The starting design was a 93-residue minibinder against nitric oxide synthase from Alphaproteobacteria, possibly a single domain of the enzyme. All structures and binding effects described here were computed, not measured in a laboratory.

Target sequence: MSSGNRRAGIFVATMTGLADLCAEEIESALAAAGVACERQLMDGLDSSAFADFDLLVIVSSTYGHGEIPDNGQALFTALEAGADLSGKDYVVFALGDRTYSDTFCAAGERWDQVMSACGASRVVDVECHDASSGTLAEDVAGEWAAGWAPAIA

Starting binder: MKEYFEEESPSGFIRKARKIIREAIEKGDVELLREFLEYLRENFGASAEEIGDFVSSVLIERGLPEYIEFFRERLAEKEDYTEVIRELFEKIR

The binder's helix 2 lay against a target helix. P10 rested on the target's D20 and L41, S11 hydrogen-bonded to its D20 and E24, and I14 covered its T16, G17, L18 and L21. R15 and R18 formed salt bridges with the target's E24 and E138, respectively.

From helix 4, F54 touched the target's T16 and I60 its G134–L136 loop. The binder's E49 and D53 sat near the target's like-charged D97, which paired with R72 of binder helix 5.

## Variant 1: P10Q

P10Q was predicted to bind far more weakly than the starting design. Proline had fitted against the target's D20 and L41, whereas the variant could not be placed reliably. A longer, polar side chain may be hard to accommodate there.

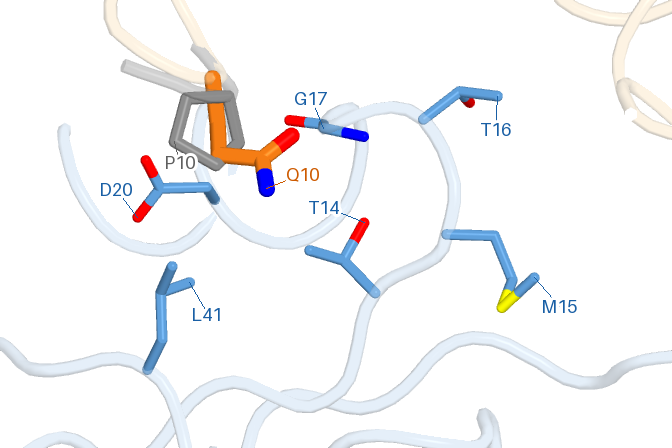
P10Q near target D20 and L41, with the old side chain gray, the new one orange and target residues blue. The close-ups each come from a single predicted structure, whose polar contacts are dashed; the discussion ignores those that don't recur across predictions.

## Variant 2: I14L/R15L/E61M

Computed binding fell sharply with I14L/R15L/E61M, and no dependable complex emerged. The mutations reshaped the side chain over the target's G17 and L21, removed the charge paired with its E24, and replaced a glutamate that only grazed its L136. The lost salt bridge was a plausible cause, but this variant could not separate the three.

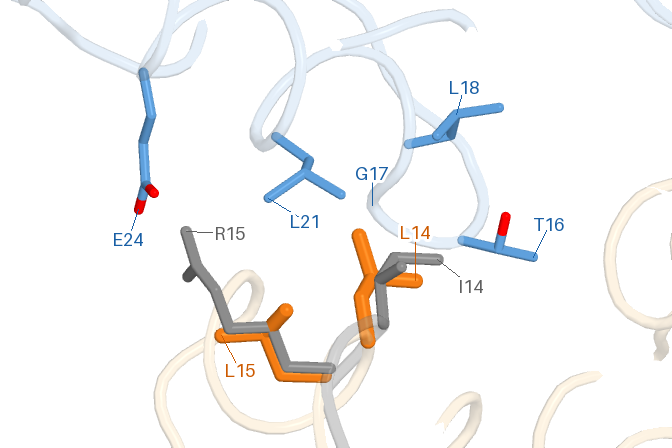
I14L and R15L overlaid on the parent's pose, near target G17, L21 and E24.

## Variant 3: E49D

E49D ranked about level with the parent. The shorter aspartate still leaned on the target's Y100 and added a hydrogen bond to it, but its negative charge remained close to the target's D97.

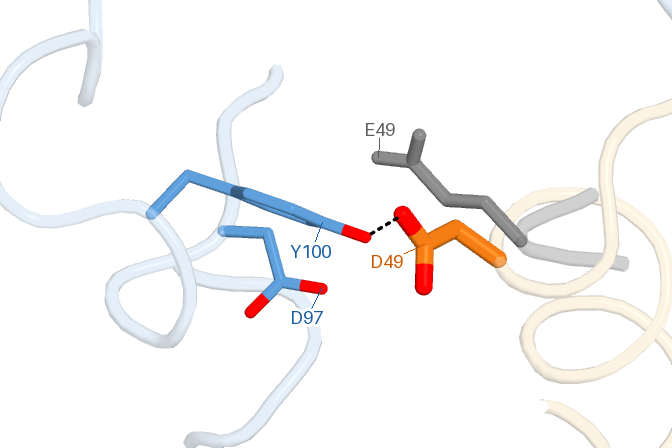
E49D beside target D97 and Y100.

## Variant 4: D53F

D53F was inferior by the score. It removed a negative charge near the target's D97 and set a ring against the target's L18 and A131. Both changes looked favorable, so the contacts did not account for the decline.

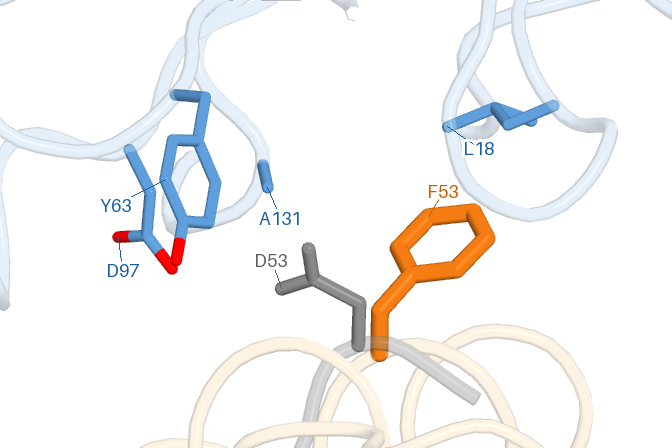
D53F among target L18, Y63, D97 and A131.

## Variant 5: F13H

With F13H, computed binding was essentially unchanged. Both rings on helix 2 merely brushed the target's T16, suggesting that this peripheral site could tolerate a more polar aromatic residue.

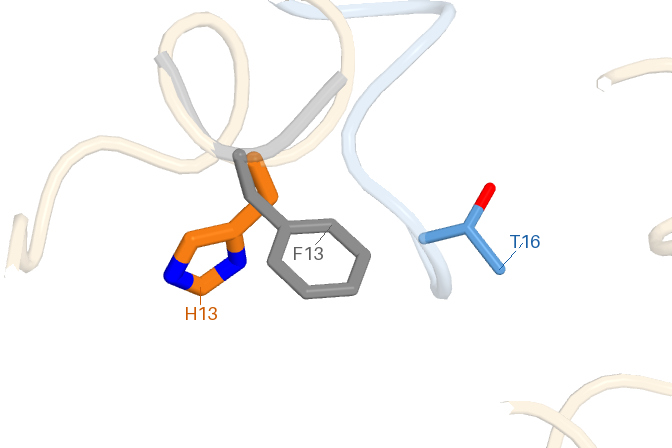
F13H next to target T16.

## Variant 6: S11R

S11R was predicted to destabilize the complex severely, leaving its arrangement uncertain. Serine had nestled against the target's D20, L21 and E24, hydrogen-bonding to both acids. Arginine complemented their charge but was probably too large for the space.

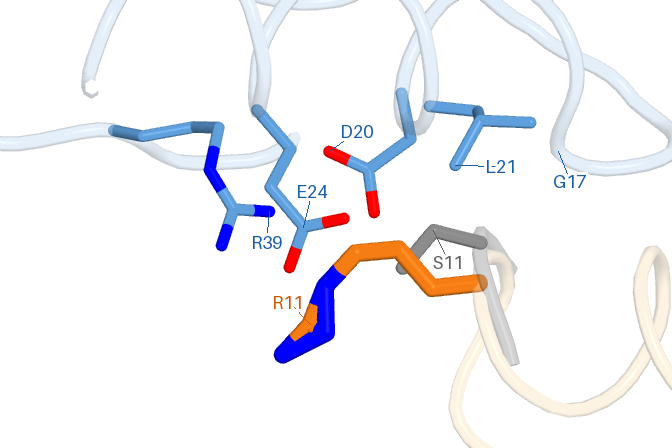
S11R near target D20, L21 and E24.

## Variant 7: S11Q/S57F/I60S

S11Q/S57F/I60S ranked far worse and gave no trustworthy binding geometry. It enlarged the serine bonded to the target's D20 and E24, added a ring where S57 had skimmed the target's L136, and removed the isoleucine lying on that same loop. Crowding at position 11 would agree with S11R, though either helix 4 mutation could have contributed.

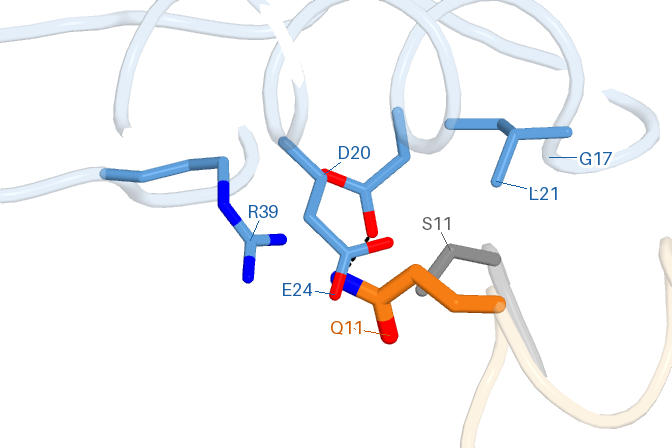
S11Q near target G17, D20, L21 and E24.

## Variant 8: E49R

E49R was predicted to bind more tightly and became the parent. Arginine kept the contact with the target's Y100 while ending the like-charge pairing with its D97. Since retaining the acid in E49D had made little difference, charge reversal was the likely benefit, although no salt bridge appeared.

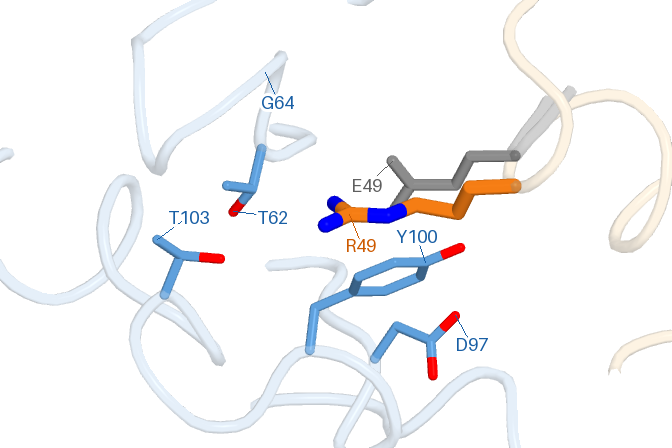
E49R among target T62, D97, Y100 and T103.

## Variant 9: F13L

On the E49R parent, F13L lowered computed binding. Leucine lost the light touch on the target's T16, although the binder's S11 gained packing against the target's E24. Given the tolerance for histidine, a flat ring may matter here, but so faint a contact was thin evidence.

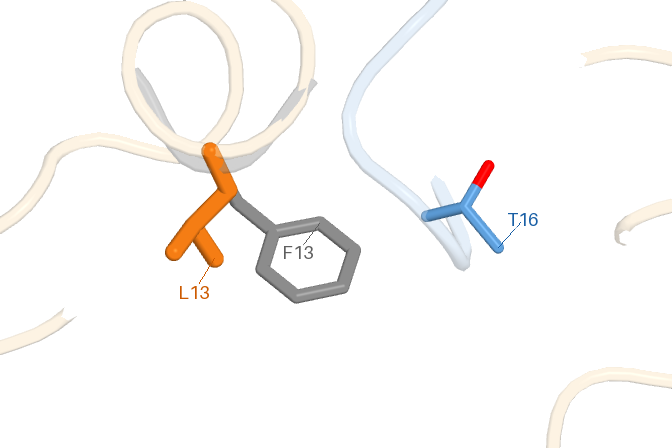
F13L beside target T16.

## Variant 10: R15I

R15I was far inferior by the score, with no convincing docked structure. Isoleucine could not replace the salt bridge to the target's E24. This single mutation suggested that losing R15 could by itself have accounted for variant 2.

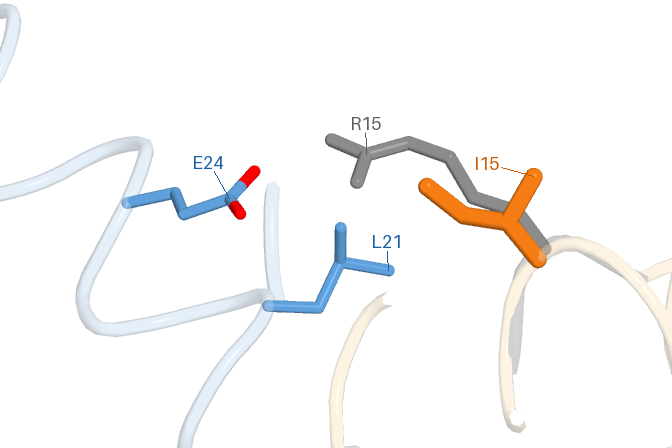
R15I overlaid on the parent's pose, near target L21 and E24.

## Variant 11: F44Y

F44Y left the ranking much as it was. Neither residue on helix 3 made a lasting contact with the target, so the added hydroxyl apparently found no partner there. The binder's S11 again picked up packing against the target's E24.

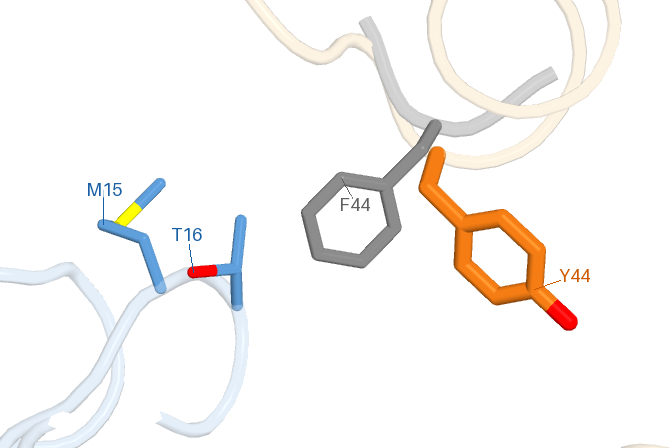
F44Y with target M15 and T16.

## Variant 12: P10F/R15A/R18Q

Computed binding went down steeply for P10F/R15A/R18Q, whose position on the target was unresolved. A bulky ring replaced the proline against the target's T14, D20 and L41, and the charges paired with its E24 and E138 both disappeared. Any of these changes might have been enough.

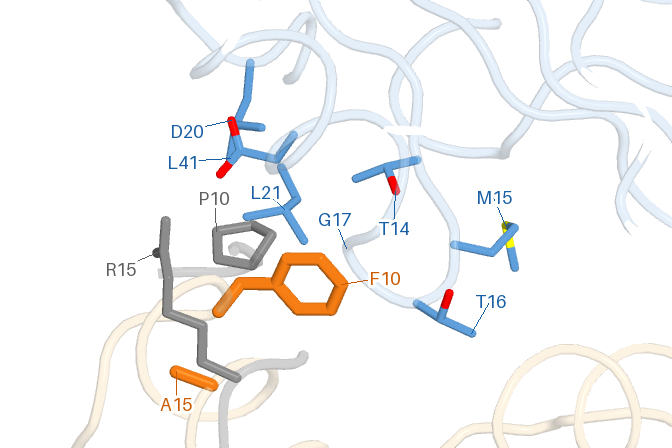
P10F and R15A overlaid on the parent's pose, near target D20, L21 and L41.

## Variant 13: R18F

R18F was predicted to bind much more weakly and yielded no reliable model of the complex. Phenylalanine offered no counterpart to the charge of the target's E138, suggesting that this second salt bridge was also important.

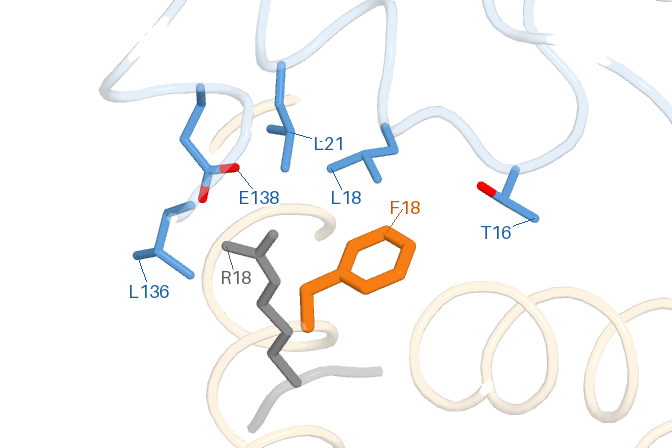
R18F near target L21, L136 and E138.

## Variant 14: I14A

I14A ranked far better and was carried forward with E49R. Alanine gave up the target's T16 but still touched its G17, L18 and L21. Elsewhere, the binder's S11 and R15 gained packing on the target's E24 and L21, respectively, and the backbone of G45 hydrogen-bonded to the target's Y63. The binder's D53 was no longer close to the target's D97, and P10 lost the target's T14.

These scattered changes suggested that isoleucine had propped the surfaces apart and that a methyl group let the binder settle.

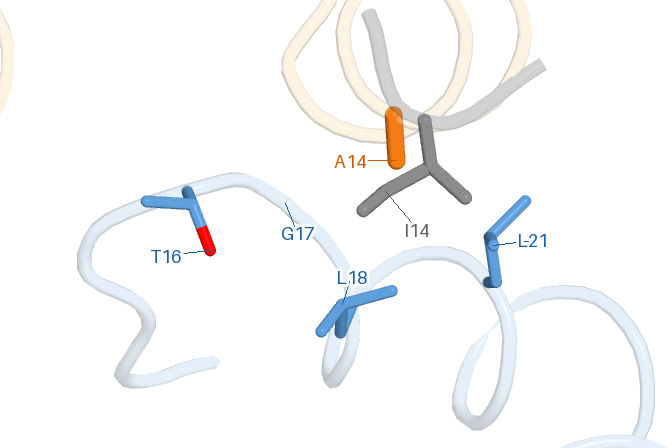
I14A against target T16, G17, L18 and L21.

## Variant 15: D53F

Tried on the E49R/I14A parent, D53F was predicted to destabilize the complex. Aspartate had packed on the target's L18, and phenylalanine also reached its L95 and A131. However, the binder's S47 lost a hydrogen bond to the backbone of the target's G64. The ring may have nudged the binder out of place, which would fit the decline on both parents.

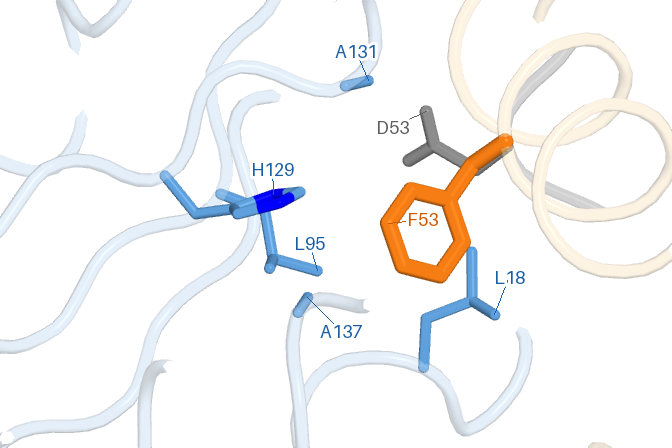
D53F among target L18, L95 and A131.

## Variant 16: P10A/G28E/A76K

Computed binding went up with P10A/G28E/A76K, making it the new parent. Alanine preserved proline's contacts with the target's D20 and L41, and loop position 28 stayed clear of the interface. On helix 5, A76 had scarcely reached the target's T99 and Y100, whereas lysine packed on both and hydrogen-bonded to the side chain and backbone of T99.

The binder's E50 also gained the target's M15, while R72 lost the target's A131. K76 offered the most visible explanation, but no variant tested it alone.

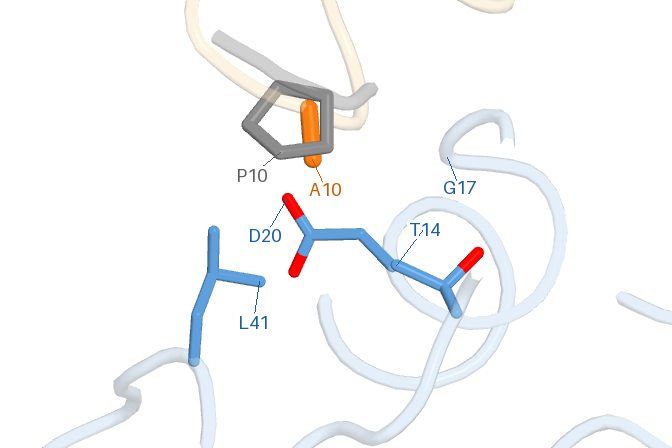
P10A near target D20 and L41.

## Variant 17: S47D/A48P/R72N

S47D/A48P/R72N ranked worse than the parent. D47 kept serine's contacts with the target's Y63 and G64, and P48, like alanine, only skimmed its Y100. N72 exchanged the salt bridge to the target's D97 for a hydrogen bond to its S132.

The binder's R49 lost hydrogen bonds to the backbone of the target's T103 and F104, and G45 lost its bond to the target's Y63. New contacts from R49 to the target's D97 and from E50 to its T16 and L18 apparently did not compensate. No single mutation could be held responsible.

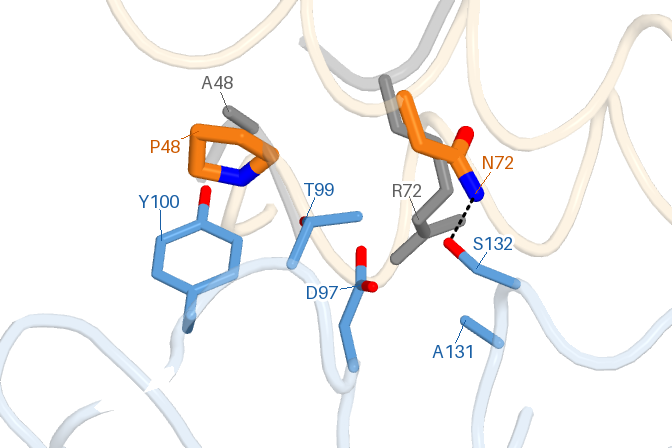
R72N and A48P near target D97, Y100 and S132.

## The final design

The best design was variant 16, carrying P10A/I14A/G28E/E49R/A76K. It ranked far better than the start, and its interface was predicted with confidence.

Final binder: MKEYFEEESASGFARKARKIIREAIEKEDVELLREFLEYLRENFGASAREIGDFVSSVLIERGLPEYIEFFRERLKEKEDYTEVIRELFEKIR

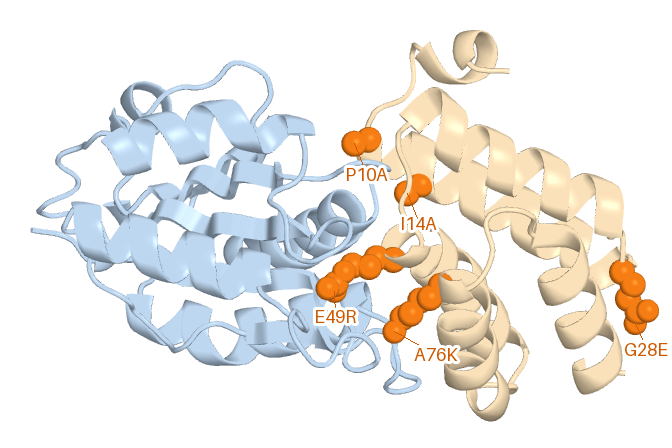
The final complex, with the target pale blue, the binder pale orange and side chains that differ from the start as orange spheres.

The predictions favored small side chains where helix 2 met the target's G17–E24 stretch: alanine or proline at 10, serine at 11 and alanine at 14. They also favored keeping R15 and R18 for the target's E24 and E138, and a ring at 13.

Around the target's D97–F104 loop, the preferred design presented long, positive side chains. R49 reached the target's Y100 and the backbone of its G64, T103 and F104, while R72 paired with its D97 and K76 bonded to its T99, though those last two positions were never varied alone. The binder's G45 and S47 held the target's Y63–G64 loop, and F54 and I60 supplied hydrophobic packing.

The predictions argued against large residues at 10 and 11, uncharged replacements for R15 or R18, an acid at 49, and phenylalanine at 53, even though that ring added contacts.